A tryptophan, the only one in the site, sat just past the end of a strand in the target, a DUF1257 domain-containing protein from Myxococcia. That strand and a neighbouring helix formed most of the surface offered to a 77-residue minibinder. All structures and outcomes here came from computation, not from experiment.

Target sequence: MNKMKKKIAHDWNCRILSCACRPTQLAEHDMSHFTTVETKIKNIARLEQVLEELGHKFTKAEAGQKVLVKGYLGQTTEADLVIHASKTYEIGVNIDAETGSATFVADWEFIEQTAGYDQGEFTRGVMQRYAYHTVKDEISKRGYTLEEETVDDDNHIHVTVSSWSD

Starting binder: QQRYSVTLSTEMALAAEEFIEKGKDIPPTEEDRKEFRKELYEKVEEVKKELGLDESDEDFEAFMSLFLALFISFLKR

Modelled complex:
């Protein structure tokens, strides 16, 4: 309460306003813009599979082209793949030319307001399923049997694997 | 006829995935295998610390069992 009252008083005093951020200036400086999350994902086909499994709709750019990713106030950026997180705000996926690794770019503040998840939830869910599929495929390639797979309340994956010593 | 139940946290799954990918390109030299084993054990300690586990924890034992099964050819050679 006192913080809000002091802010109003500062707006009435030009000297105090110059010492404290104006509400309009704070809002503009606090506006989200595109920020990037780096990942170690290199298997893009597996990433696409994970996106489908998690219920994310996306559009891939045609070869040699980019797709637009929607942000705040009509801002856009380019990406190799765009995830349609909401009607207004989207998540872009770029492939780093040097590493071949995927990165996520989005206006995360507005994703959080419209998509029903935040940056951490999105990234953790994608990375968890991606890593799990990699492990699952490796288990299968080594001739082991995956007998059971469940997801618990903490979003941890329980697997039962047989015959590792044979 | 052994069966293992493993709980994969995000950290455990990511660590396993990282070393599966690293293992694809390891040359057959013993020096490269030794370095892989060293990095693998260092990663195990990092995950243990991140999750607050110790050697007696069932989750850590399950994690180690998965790692041993996935990487046994690098650990024994």
């Amino acid at each position: 309460m006192n913080k809000m009252k002091k802010k109003i008083a500062h707006d009435w005093n030009c000297r105090i306003l110059s010492c404290a951020c104006r509400p309009t200036q704070l809002a503009e400086h606090d506006m989200s813009h595109f920020t990037t999350v780096e990942t170690k994902i290199k298997n893009i086909a597996r990433l696409e599979q994970v996106l489908e499994e998690l219920g994310h709709k996306f559009t891939k750019a045609e070869a040699g082209q980019k797709v637009l990713v929607k942000g705040y106030l009509g801002q856009t950026t380019e990406a190799d793949l765009v995830i349609h997180a909401s009607k207004t705000y989207e998540i872009g996926v770029n492939i780093d030319a040097e590493t071949g690794s995927a990165t996520f770019v989005a206006d995360w503040e507005f994703i959080e307001q419209t998509a029903g998840y935040d940056q951490g939830e999105f990234t953790r869910g994608v990375m968890q399923r991606y890593a799990y599929h990699t492990v699952k495929d490796e288990i299968s390639k080594r001739g082991y049997t995956l007998e059971e797979e469940t997801v618990d309340d903490d979003n941890h994956i329980h697997v039962t694997v047989s015959s590792w010593s044979d | 006829q052994q069966r293992y139940s493993v709980t994969l946290s995000t950290e455990m799954a990511l660590a396993a995935e990282e070393f599966i990918e690293k293992g694809k390109d390891i040359p057959p030299t013993e020096e490269d295998r030794k370095e892989f084993r060293k990095e693998l054990y260092e990663k195990v300690e990092e995950v243990k610390k991140e999750l607050g586990l110790d050697e007696s924890d069932e989750d850590f034992e399950a994690f180690m069992s998965l790692f041993l099964a996935l990487f046994i050819s690098f650990l024994k050679r």

At the start, the binder's first strand paired with the target strand from Ile157 to Ser163, just before Trp164, while its first and third helices lay against the target helix. Each trial edited the baseline, the best design up to that point, and was compared with it.

## Trial 1: E21Q/L66I

Introducing E21Q/L66I gave a large decline in predicted binding. The binder's Glu21, in the first helix, had only grazed the target's Thr134, and its Leu66, in the third, had lightly touched Val135 and Ile139. The variant could not be placed reliably on the target. One edit removed a charge and the other moved a side-chain branch closer to the backbone, but such faint contacts did not explain the result.

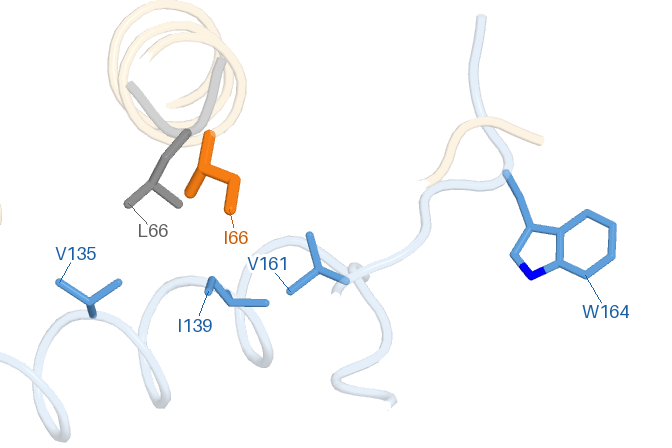
L66I is shown near the target's Val135, Ile139, Val161 and Trp164, with the old side chain gray, the new one orange and target residues blue. These views use one predicted model apiece and draw its polar contacts as dashes; the text goes by what most predictions agree on, which may be fewer bonds.

## Trial 2: L14Y/L66V

With L14Y/L66V, predicted binding suffered. The binder's Leu14, in the first helix, had rested against the target's Met127 and Ala131, a nonpolar patch suited to leucine. Tyrosine may have been too bulky there, or valine at binder position 66 too short to reach Val135 and Ile139. No dependable bound structure emerged, and the two effects could not be separated.

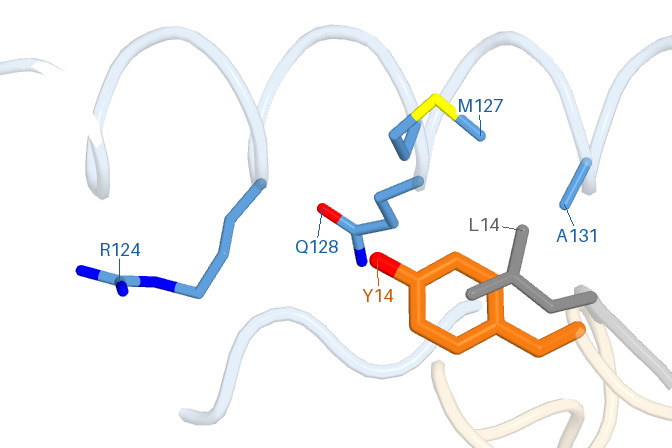
L14Y is shown with the target's Arg124, Met127, Gln128 and Ala131.

## Trial 3: L70K

The prediction was that L70K weakened binding greatly. The binder's Leu70, in the third helix, had lain against the target's Glu138 while its backbone hydrogen-bonded to Arg142. Lysine might have paired with the glutamate, yet the variant found no convincing position. A positive charge near Arg142 and the nonpolar Ile139 was probably a poor exchange for leucine's packing.

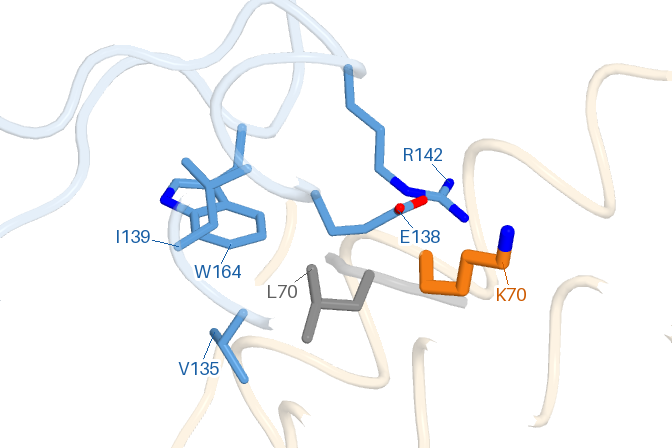
L70K, overlaid on the earlier design's pose, is shown with the target's Val135, Glu138, Ile139, Arg142 and Trp164.

## Trial 4: R3E/L66F

The R3E/L66F variant was dropped, as it was predicted to bind far worse. The binder's strand residue Arg3 had formed a salt bridge with the target's Glu147 and leaned on Ser162. Glutamate would turn that attraction into repulsion, while phenylalanine at binder position 66 might crowd Val135 and Ile139. Either could explain why the binding mode became uncertain.

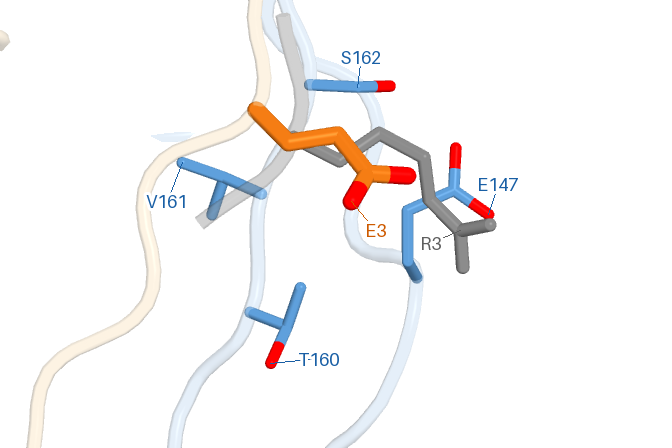
R3E is shown with the target's Glu147, Thr160, Val161 and Ser162.

## Trial 5: L14K/L70M

Introducing L14K/L70M brought a steep fall in modelled binding, with no trustworthy complex. Lysine put a charge where the binder's Leu14 had met the target's nonpolar Met127 and Ala131. Methionine kept binder position 70 hydrophobic but made it more flexible beside Glu138. The lysine was the harsher change chemically, though neither edit was tested alone.

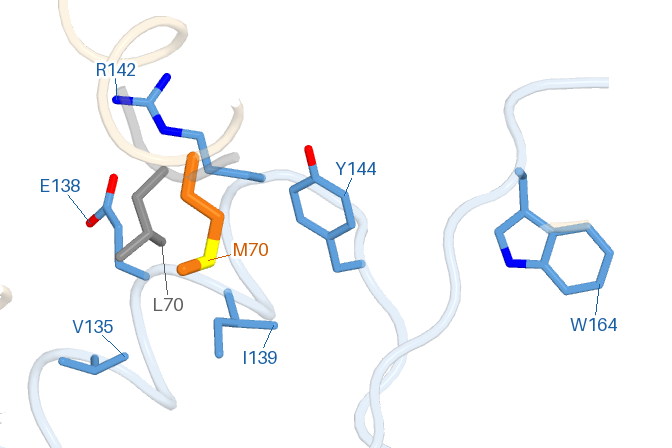
L70M is shown with the target's Val135, Glu138, Ile139, Arg142, Tyr144 and Trp164.

## Trial 6: K24S/L70D

As for K24S/L70D, computed binding suffered badly. The binder's Lys24, in the first helix, had sat near the target's Lys141, so serine should have eased a repulsion. Aspartate, however, replaced the binder's Leu70 with a short acid next to the target's acidic Glu138. The variant had no settled placement, and any benefit from the serine could not be seen.

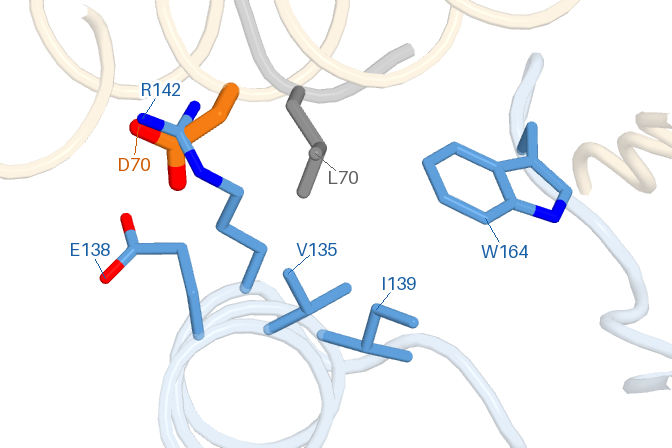
L70D, superposed on the earlier design's pose, is shown with the target's Val135, Glu138, Ile139, Arg142 and Trp164.

## Trial 7: Y4F

The calculations suggested that Y4F strengthened binding, and the variant became the baseline. The binder's strand residue Tyr4 had been paired with the target's Val161 through the backbone. Phenylalanine kept that pairing and added side-chain packing on the same valine, perhaps because the ring settled more easily against a nonpolar neighbour without its hydroxyl. Elsewhere, the binder's Ala69 gained a backbone hydrogen bond to the target's Tyr144, and its Gln1 lost one to Asp166.

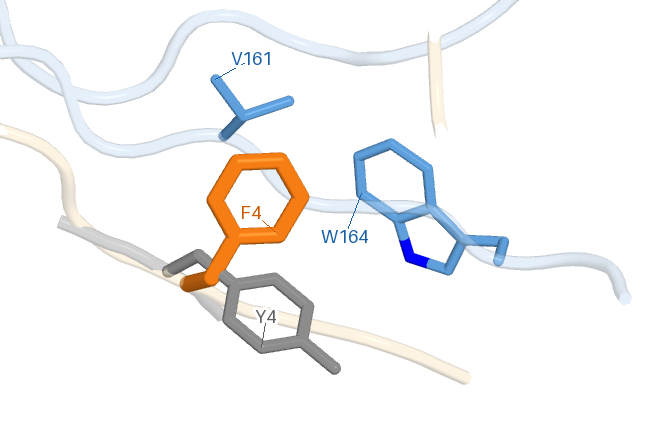
Y4F is shown with the target's Val161 and Trp164.

## Trial 8: T7A

The T7A variant was set aside, with far weaker binding predicted. The binder's Thr7, in the paired strand, had pressed against the target's His156 and His158 and hydrogen-bonded to the latter. Alanine lacks the hydroxyl and is less inclined to form strands, which may have mattered in this baseline, since the complex was no longer well defined.

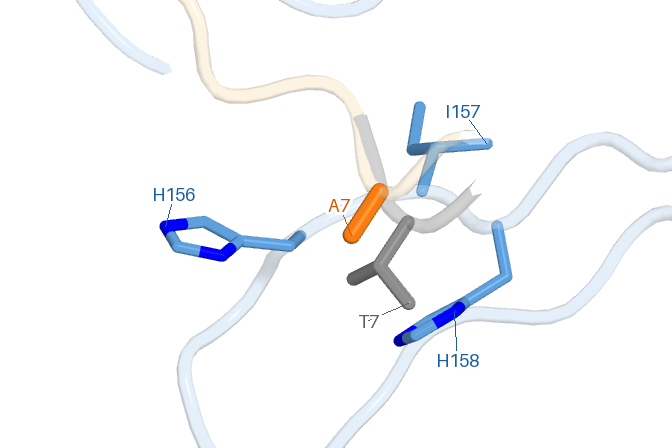
T7A is shown with the target's His156, Ile157 and His158.

## Trial 9: L70K

Introducing L70K, this time alongside Phe4, again produced a large predicted loss. The binder's Leu70 had still been packing on the target's Glu138, with its backbone bonded to Arg142, and the lysine variant again had no credible placement. The repeat supported the inference that this spot suited a nonpolar side chain better than a positive one.

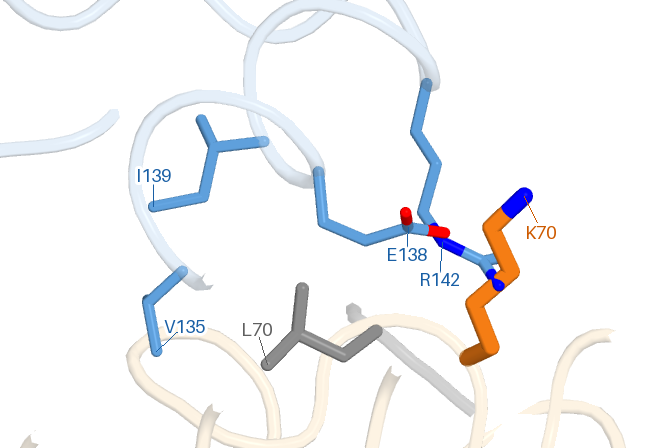
L70K, laid over the earlier design's pose, is shown with the target's Val135, Glu138, Ile139 and Arg142.

## Trial 10: Q1P

With Q1P, predicted binding was about the same, and the baseline stayed. Gln1, at the binder's tip, had rested on the target's Trp164, whereas proline only brushed Ser163. The tryptophan contact apparently contributed little, as is common for a mobile chain end.

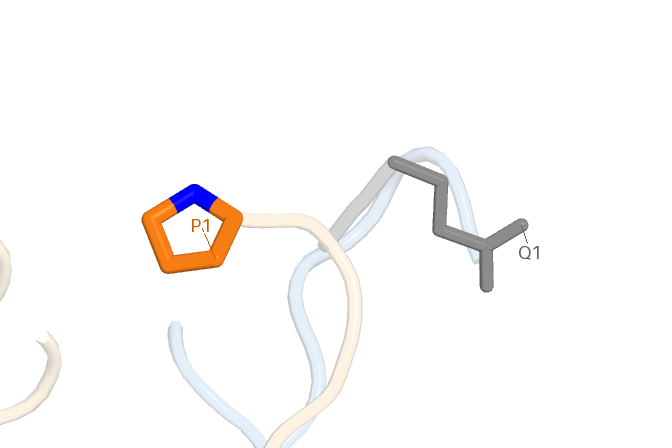
Q1P is shown with the old binder overlaid on the new pose and no target residue near enough to draw.

## Trial 11: L66T

The expectation from modelling was that L66T weakened binding severely. In this baseline the binder's Leu66 was nestled against the target's Val135 and Ile139, and with threonine the binder could not be positioned with confidence. Threonine is shorter, polar and less comfortable in a helix. Together with the earlier variants carrying isoleucine, valine or phenylalanine, this suggested that leucine's shape could matter as well as its hydrophobicity, although only threonine was tested alone.

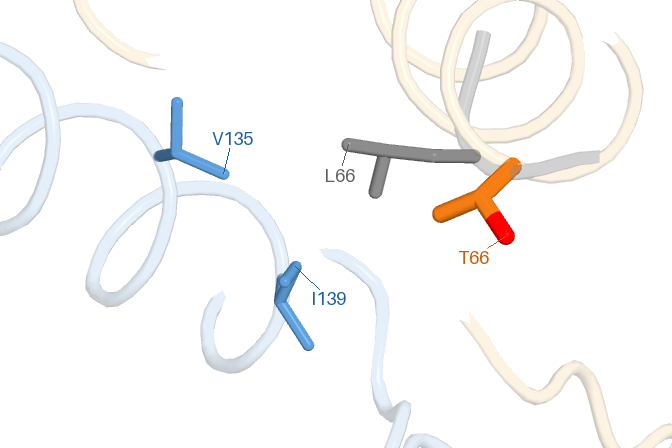
L66T, placed on the earlier design's pose, is shown with the target's Val135 and Ile139.

## Trial 12: R3E/L70Y

The R3E/L70Y variant was discarded, its computed binding being far poorer and its placement unresolved. Reversing the charge of the binder's Arg3 again removed the partner of the target's Glu147. Tyrosine put a large ring where the binder's Leu70 had fitted beside Glu138 and Arg142. Repulsion and crowding were both plausible, and the trial did not distinguish them.

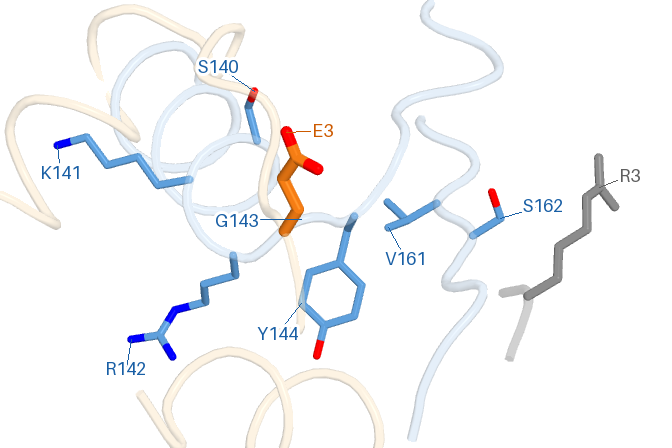
R3E, overlaid on the earlier design's pose, is shown with the target's Ser140 to Tyr144, Val161 and Ser162.

## Trial 13: L8A

Introducing L8A led to a sharp drop in predicted binding. The binder's Leu8, at the end of its strand, had made backbone hydrogen bonds with the target's Ile157. Alanine can do the same, so that contact alone did not explain why the bound arrangement became doubtful. The leucine may have filled nonpolar space near Ile157 and Val159, or supported the binder's own fold.

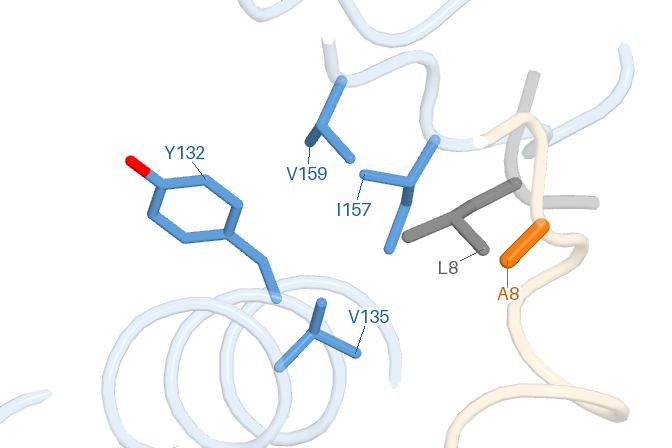
L8A is shown with the target's Tyr132, Val135, Ile157 and Val159.

## Trial 14: A13L

In the case of A13L, predicted binding improved, and the edit was carried forward. The binder's Ala13, in the first helix, had only skimmed the target's Ala131, Tyr132 and Val135. Leucine reached far enough to pack against Tyr132, probably filling a hydrophobic gap.

The rest of the interface shifted too. The binder's Leu8 now packed on the target's Val159, and its Ala69 and Leu70 on Ile139. The salt bridge from the binder's Arg3 to Glu147 disappeared, as did the hydrogen bonds from its Ser5 to Thr160 and its Ala69 to Tyr144. The added packing seemed to outweigh those polar losses.

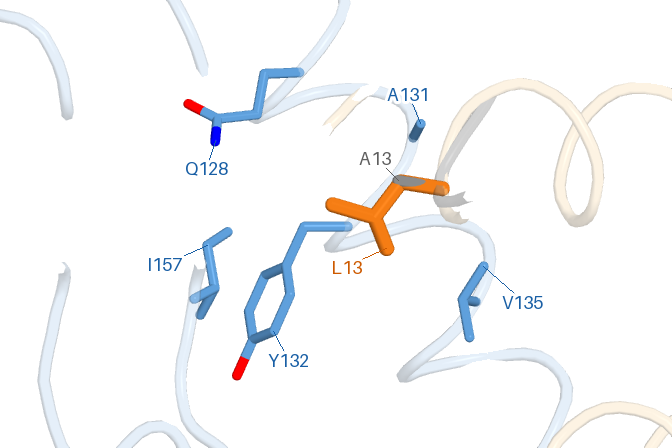
A13L is shown with the target's Gln128, Ala131, Tyr132, Val135 and Ile157.

## Trial 15: Q1E

The modelling indicated that Q1E left binding essentially unchanged, so it was not kept. The binder's Gln1 had lain on the target's Trp164, while glutamate made only glancing contact from Ser162 to Ser165. As with proline, the identity of the first residue seemed to matter little.

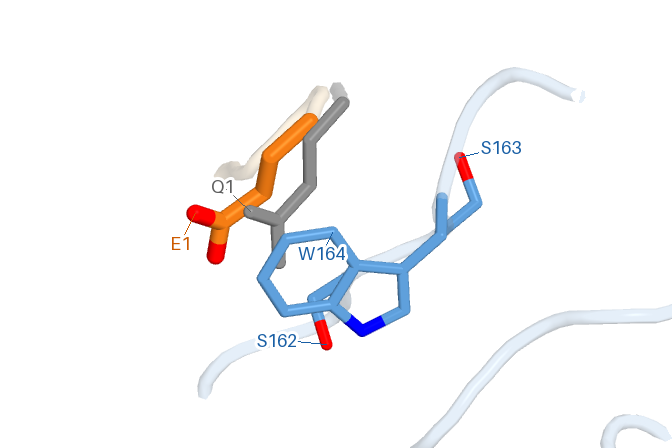
Q1E is shown with the target's Ser162, Ser163 and Trp164.

## Trial 16: Q2N/T7A

The Q2N/T7A variant was kept as the new baseline, with better binding predicted. In the binder's strand, Asn2 preserved the backbone pairing that Gln2 had made with the target's Ser163. Ala7 still touched His158 but gave up threonine's hydrogen bond to it and the packing on His156. These contacts did not account for the gain. T7A alone had fared far worse in trial 8, so Asn2, the since-added Leu13 or both may have changed what position 7 needed, and neither new edit could be credited separately.

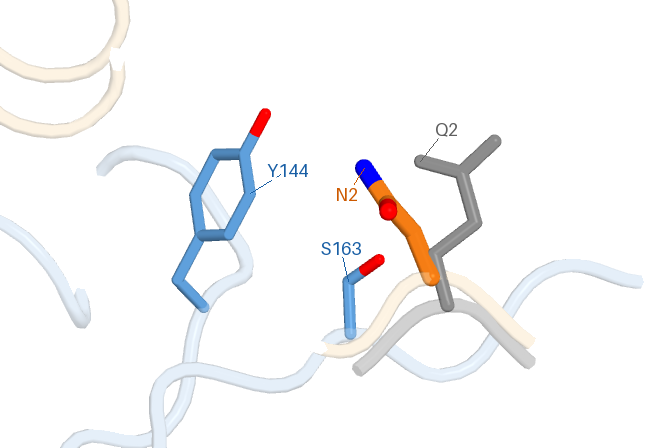
Q2N is shown with the target's Tyr144 and Ser163.

## Trial 17: S9T

Introducing S9T gave a decline in predicted binding, and it was not adopted. The binder's Ser9, in the loop after its strand, had rested against the target's His156, and threonine did likewise. Farther away, the binder's Ala69 lost its packing on Ile139. The extra methyl group may have nudged the binder out of its seat, but the local contact gave no clear explanation.

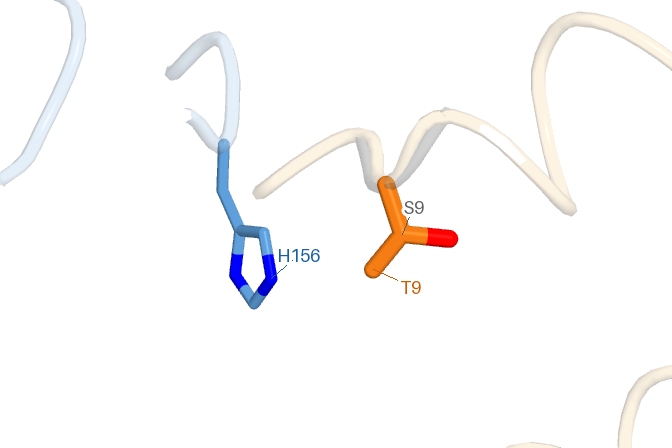
S9T is shown with the target's His156.

## The final design

The best design was the one from trial 16, carrying Q2N/Y4F/T7A/A13L. It was predicted to bind far better than the starting design, with a confidently modelled interface.

Final binder: QNRFSVALSTEMLLAAEEFIEKGKDIPPTEEDRKEFRKELYEKVEEVKKELGLDESDEDFEAFMSLFLALFISFLKR

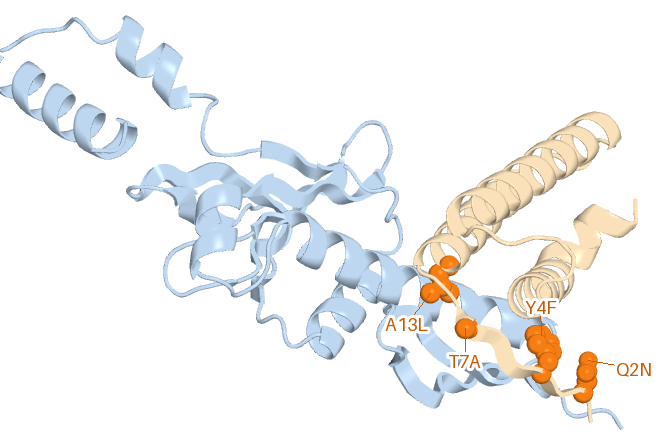
The whole final complex is shown with the target pale blue, the binder pale orange and the side chains that differ from the start as orange spheres.

## What the target wanted

The predictions favored a binder strand paired through its backbone at positions 2, 4, 6 and 8 with the target's Ser163, Val161, Val159 and Ile157. Phenylalanine at binder position 4 and leucine at 8 added nonpolar packing on Val161 and Val159. Against the target helix, they favored leucine at binder position 13 for Ala131 and Tyr132, at 66 for Ile139, and at 70 for Glu138 and Ile139. The binder's Leu14 on Met127 was never replaced alone, and its Glu17, Ile20 and Ala69 completed the packing without being tested.

The clearest things to avoid, by these predictions, were lysine at binder position 70, threonine at 66, alanine at 8 and, less severely, threonine at 9. Glutamate at 3 appeared only in poorly performing pairs, alanine at 7 depended on its context, and position 1 tolerated both replacements tried. Overall, the modelled interface rewarded well-fitted hydrophobic side chains around an intact strand pairing, and it could spare several polar contacts.